Student: Which surface of the bacterial antitoxin HigA does this 93-residue minibinder cover?

Target: MKKIPNVHPGEILYEEFLLPMNITAYRLAKETKLNPTRISEIIHGKRGISADTALRFSKFFGNSVEFWMGIQDEYEIREERERISSELKEIKNYKELINA

Starting binder: MSEVEELLKKAKELADELDDENLREFFANQIEKAGSKVPEVVASGDEELLEKMEELKKELEEIVENPDFSKAAKKLKVVLMMYTATFNAKLNQ

Predicted structure:
């Protein structure tokens, strides 16, 4: 079965924003007043997008902060779902417990 | 049904063929959210929102026409989340 990879927000930033706009990571860091190392870590999937970073990206790119927070949240939820899947299967919905 | 709503329906059909139940549910939810905003955007008459709706249409056309939907799924996620957030922010101003 072909599995669709979980897409880190940094890949979205790079492929959907920086590359098409011809903006370097260094330029993004300068314009958003962020440390270039932080931008590099985001792009390479080593760091997530914090609310502080999402606000700065929202201002610079002109899209909503909810977009940046949303793709970060979706990424984390999918990563965690896979990591704790066994434990999740053992947690019962409260409605199942009411009839016990 | 608008052109965007028809494209969203087609995208839903493609996403429903994915092997991952969580991805099918994710796309179903995101498509429903985006679709629920289409009538509100049209009724608003707001030129900026209508321009964004046209952009969404063009992105969806490219996505549903991609013969390899597993490659297009990444783009679909970005498009649905980005435009839904844009519509929500502007409609709730």
């Amino acid at each position: 079965m072909k599995k669709i990879p979980n897409v880190h927000p940094g890949e979205i930033l790079y492929e959907e924003f920086l590359l098409p706009m011809n903006i370097t990571a260094y330029r993004l860091a300068k314009e958003t007043k962020l440390n270039p190392t932080r931008i590099s870590e985001i792009i390479h999937g080593k760091r997530g997008i914090s609310a502080d970073t999402a606000l700065r990206f929202s201002k610079f790119f002109g899209n909503s902060v909810e977009f940046w927070m949303g793709i970060q949240d979706e990424y984390e939820i999918r990563e965690e779902r896979e990591r704790i899947s066994s434990e999740l299967k053992e947690i019962k919905n409260y409605k199942e417990l009411i009839n016990a | 049904m608008s052109e965007v709503e028809e494209l969203l329906k087609k995208a839903k059909e493609l996403a429903d063929e994915l092997d991952d139940e969580n991805l099918r549910e994710f796309f179903a939810n995101q498509i429903e959210k985006a679709g629920s905003k289409v009538p509100e955007v049209v009724a608003s008459g707001d030129e900026e929102l209508l321009e964004k709706m046209e952009e969404l249409k063009k992105e969806l056309e490219e996505i549903v026409e991609n013969p390899d939907f597993s490659k297009a799924a990444k783009k679909l996620k970005v498009v649905l989340m980005m435009y839904t957030a844009t519509f929500n922010a502007k409609l709730n101003q």

Tutor: Binder helix 4 lies across a hydrophobic patch around target Ile12, Phe67 and Ile71, bordered by glutamates. Binder helix 2 and the preceding loop meet the target's N-terminal tail and the helix bearing Glu74 and Arg78. Every structure and effect on binding here is a computed prediction, not a measurement.

Student: Taking the starting binder as the reference, what impact does L18F/K74E have?

Tutor: Predicted binding strength falls sharply, and the candidate has no reliable pose. Binder Leu18 originally touches target Ile4, while binder Lys74 forms salt bridges with target Glu11 and Glu15. A glutamate there probably repels both, though either mutation could be responsible.

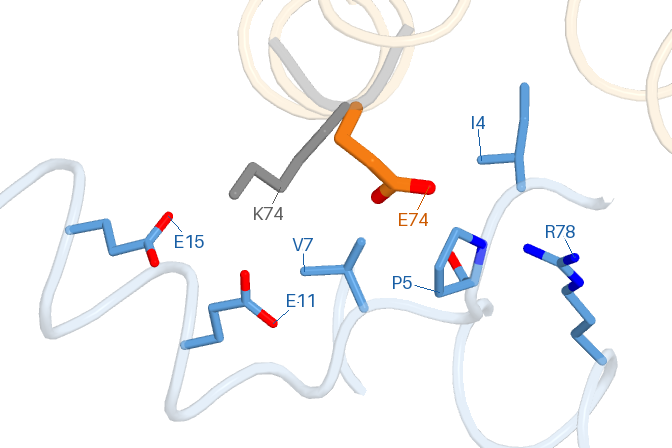
K74E is overlaid on the earlier pose near target Glu11 and Glu15, with the old side chain gray, the new one orange and target residues blue. Only one of the repeated predictions is pictured each time, with dashes for its possible hydrogen bonds; some don't hold up in repeat predictions, and the text doesn't count them.

Student: If we introduce K75N, should the binder improve?

Tutor: No, expect a steep decline, again without a trustworthy pose. Binder Lys75 pairs with target Glu16, and a shorter, neutral asparagine cannot replace that salt bridge.

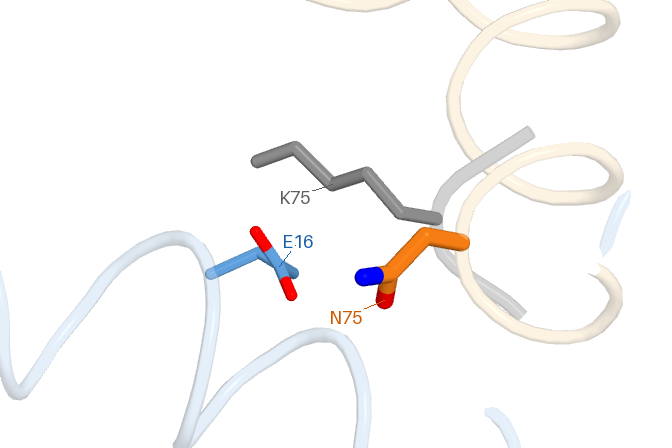
K75N is shown beside target Glu16.

Student: How would L23Q change the interaction?

Tutor: It is predicted to strengthen it, so this becomes the reference. Binder Leu23 rests against target Ile4 and Arg78. Glutamine keeps the Arg78 contact, reaches target Lys3 and hydrogen-bonds to the Ile4 backbone. Binder Asp19 also gains a hydrogen bond to the backbone of target Lys2. The tail's backbone seems to welcome polar partners.

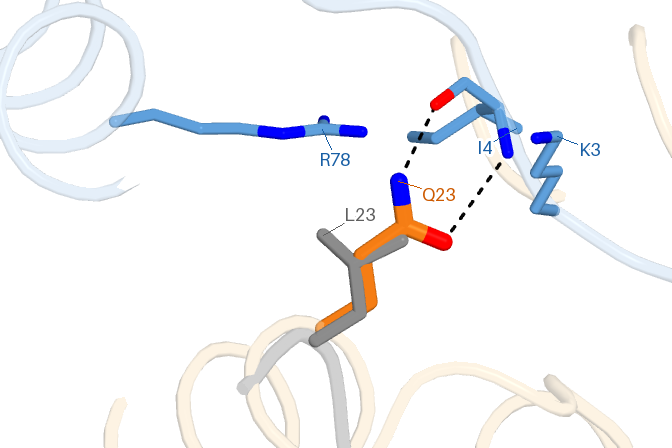
L23Q is shown with target Lys3, Ile4 and Arg78.

Student: Does D19E/T86D gain or lose affinity?

Tutor: It gains predicted affinity, and both mutations carry forward. Binder Glu19 retains the backbone pairing with target Lys2 but loses aspartate's side-chain hydrogen bond. On binder helix 4, Thr86 only grazes target Ser64, whereas Asp86 hydrogen-bonds to its backbone and side chain and touches target Asn63. Those bonds could explain the gain, but the mutations arrive together.

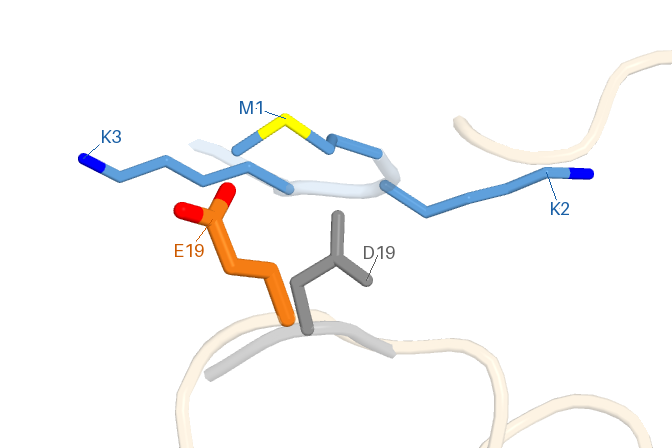
D19E is shown with target Met1, Lys2 and Lys3.

Student: What does A85W do to binding strength?

Tutor: It drops greatly in the prediction. Binder Ala85 already sits against target Glu66 and Phe67. Tryptophan meets the same residues, so its bulk probably crowds a close fit.

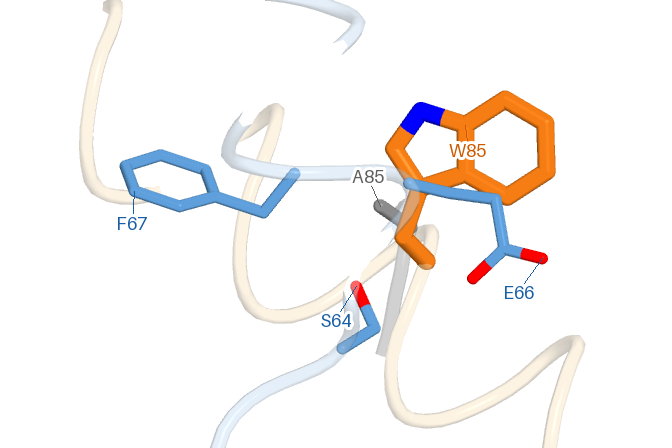
A85W is shown with target Ser64, Glu66 and Phe67.

Student: Should we expect A89T to help?

Tutor: No, expect no meaningful change, and the reference stays. Alanine at this helix 4 position just brushes target Ser64, and threonine adds only a glancing contact with target Glu66.

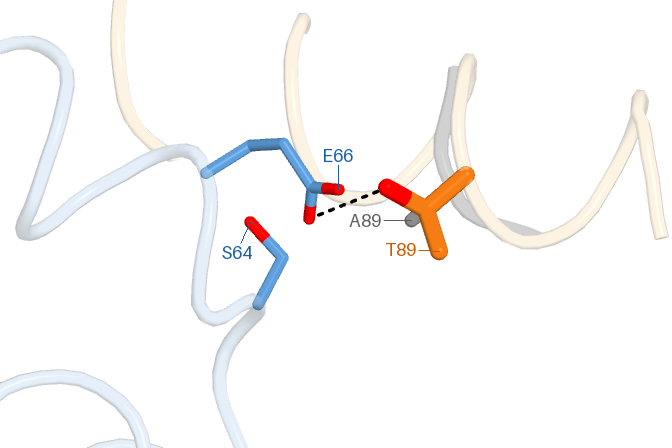
A89T is shown near target Ser64 and Glu66.

Student: How would E19Y affect the interaction?

Tutor: It is expected to weaken it. Tyrosine still touches target Met1, but the binder loop loses its backbone hydrogen bond with target Lys2, which may help hold the tail in place.

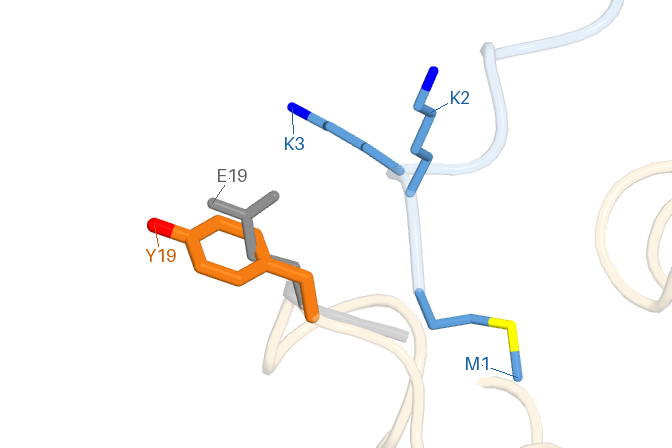
E19Y is shown with target Met1, Lys2 and Lys3.

Student: Tell me whether V78Q gains or loses affinity.

Tutor: It loses a great deal of predicted affinity. Binder Val78 nestles against target Ile12, Glu16 and Phe67. Glutamine gives up Ile12 and probably pays for burying a polar amide in a hydrophobic patch.

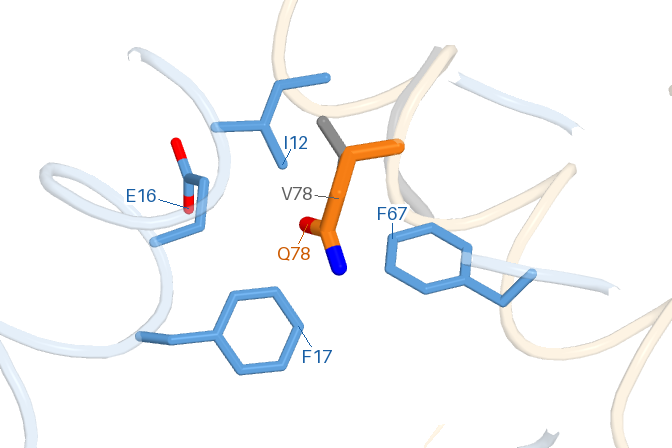
V78Q is shown with target Ile12, Glu16, Phe17 and Phe67.

Student: What is the impact of A85L?

Tutor: Computed binding strength decreases, though less than with tryptophan. Leucine contacts target Glu66 and Phe67 just as alanine does. The penalty grows with side-chain size, suggesting little spare room.

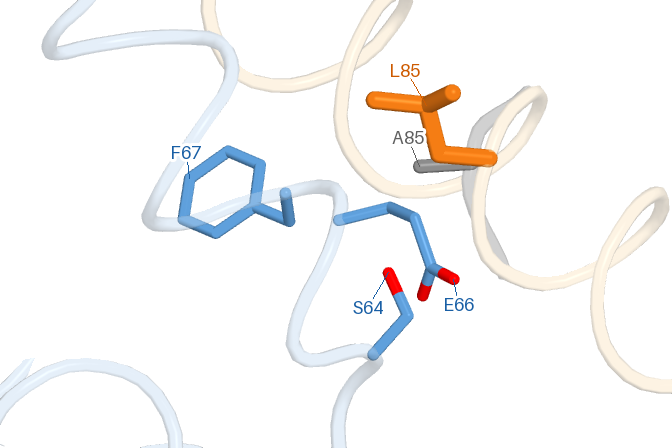
A85L is shown with target Ser64, Glu66 and Phe67.

Student: Would M82A improve the binder?

Tutor: No, expect a decline. Binder Met82 spans target Phe17, Asn63 and Phe67, while alanine reaches only Phe67, probably leaving hydrophobic surface uncovered.

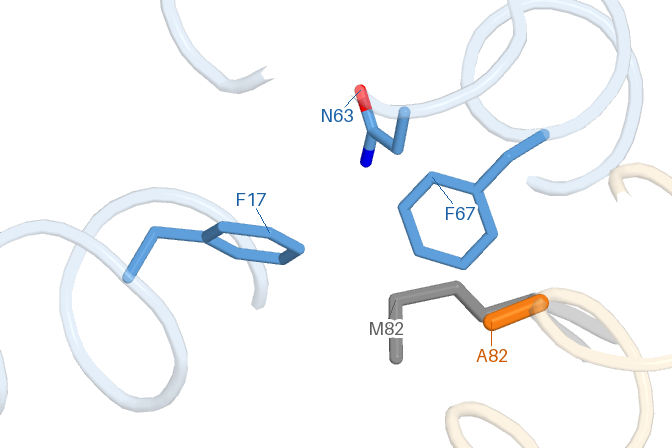
M82A is shown with target Phe17, Asn63 and Phe67.

Student: And how would M81Q change the interaction?

Tutor: It weakens the modelled interaction. Binder Met81 lies over target Phe67, Gly70 and Ile71, and glutamine keeps only Phe67. The two side chains are similar in length, so polarity is the likelier problem.

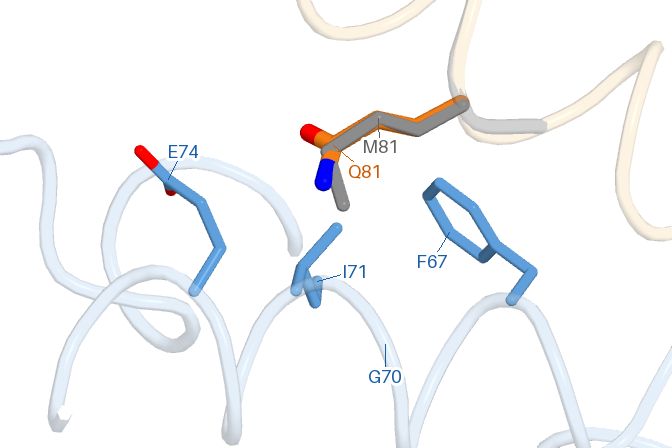
M81Q is shown with target Phe67, Gly70 and Ile71.

Student: Does L18I/D86N gain or lose affinity?

Tutor: Neither; predicted affinity is about the same, so the reference stands. Binder Ile18 keeps leucine's contact with target Ile4 but not Lys3. Binder Asn86 loses aspartate's hydrogen bonds to target Ser64. One mutation could be masking the other.

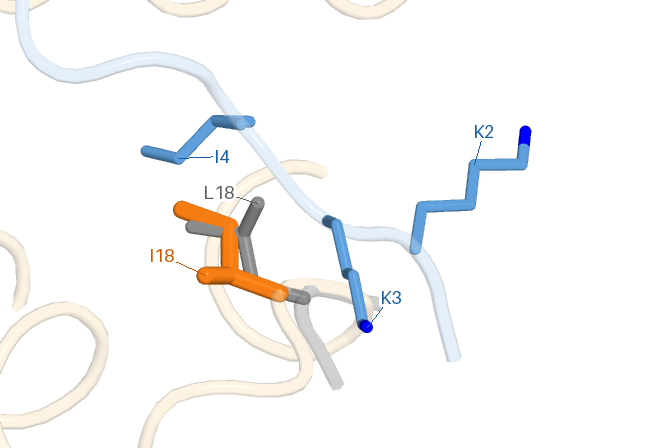
L18I, from L18I/D86N, is shown with target Lys2, Lys3 and Ile4.

Student: What impact does L18I have alone?

Tutor: Predicted binding strength increases, making this the reference. Binder Ile18 again touches target Ile4, and its neighbors gain contacts: binder Glu19 meets target Lys2, while binder Gln23 meets target Ile4 and hydrogen-bonds to Glu74. Isoleucine's branching near the backbone may settle the loop. The previous candidate differs only by D86N, so that mutation appears to cancel the benefit.

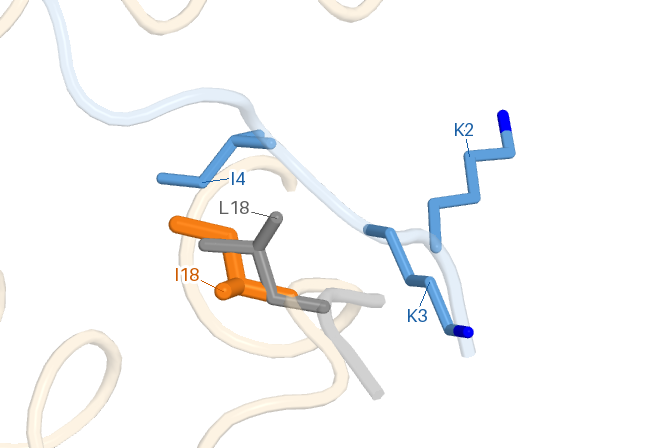
L18I is shown with target Lys2, Lys3 and Ile4.

Student: If we introduce F27Y/D86E, should we expect improvement?

Tutor: No, expect little change, and neither is kept. Either ring at binder position 27 touches target Ile4. Binder Glu86 loses the hydrogen bond to target Ser64's side chain but preserves the one to its backbone, which may suffice.

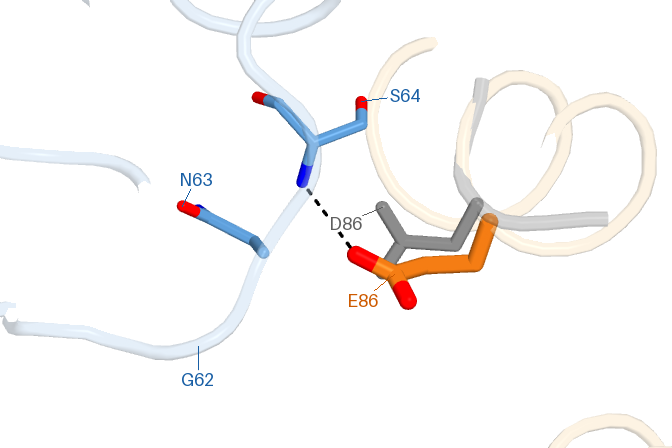
D86E is shown with target Gly62, Asn63 and Ser64.

Student: How would M81F alter the interaction?

Tutor: It is predicted to weaken it. Phenylalanine keeps methionine's partners and adds target Glu74. However, binder Met82 and Asp86 lose touch with target Asn63, and binder Ala85 with target Phe67. The rigid ring may disturb how the rest of helix 4 sits.

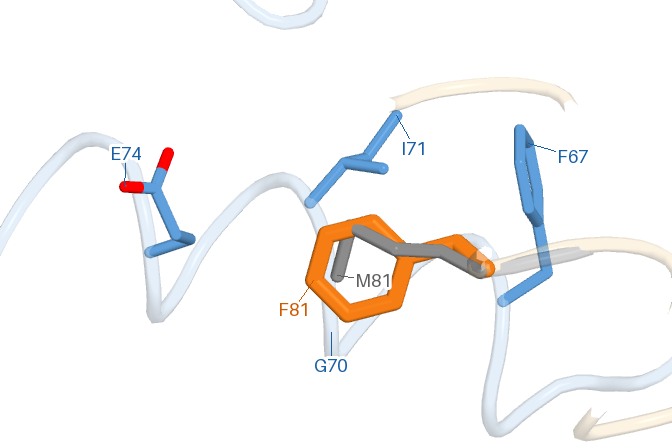
M81F is shown with target Phe67, Gly70, Ile71 and Glu74.

Student: Tell me whether K77M/M82Y gains or loses affinity.

Tutor: Neither, by prediction, so the reference is unchanged. Replacing binder Lys77 removes a salt bridge with target Glu74, but also a possible repulsion from target Arg78, and methionine only skims target Val7 and Ile12. Binder Tyr82 retains the contacts with target Phe17, Asn63 and Phe67. Both mutations may be tolerated, or their effects may offset.

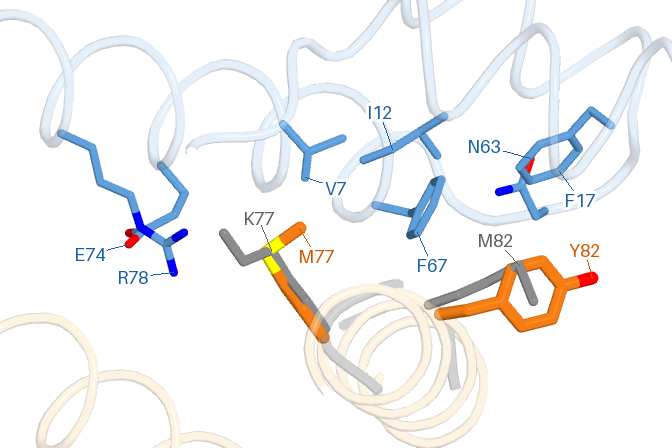
K77M/M82Y is shown with target Phe17, Asn63, Phe67, Glu74 and Arg78.

Student: Which design comes out best overall?

Tutor: The one carrying L18I/D19E/L23Q/T86D. It is predicted to bind far better than the start, with a confidently modelled interface.

Final binder: MSEVEELLKKAKELADEIEDENQREFFANQIEKAGSKVPEVVASGDEELLEKMEELKKELEEIVENPDFSKAAKKLKVVLMMYTADFNAKLNQ

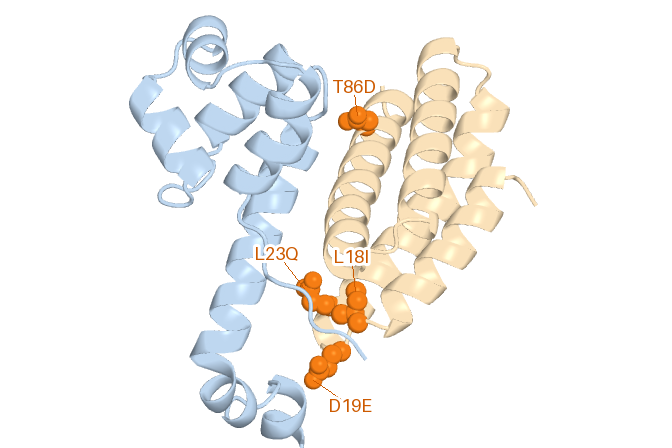
The final complex has the target in pale blue and the binder in pale orange, with mutated side chains as orange spheres.

Student: So what does this target want from a binder?

Tutor: The predictions favor a hydrophobic face around target Phe67: compact valine at binder position 78, flexible methionine at 81, a large side chain such as methionine at 82, and tiny alanine at 85. Beside it, they favor binder Lys75, and probably Lys74, facing the target's glutamates.

At the edges, they favor an acidic residue at binder position 86 to hydrogen-bond with target Ser64, and binder Ile18, Glu19 and Gln23 to hold the target's tail through packing and backbone pairing. They argue against removing the positive charge at binder position 75, polar amides at 78 or 81, aromatic rings at 19 or 81, trimming 82 to alanine, and added bulk at 85.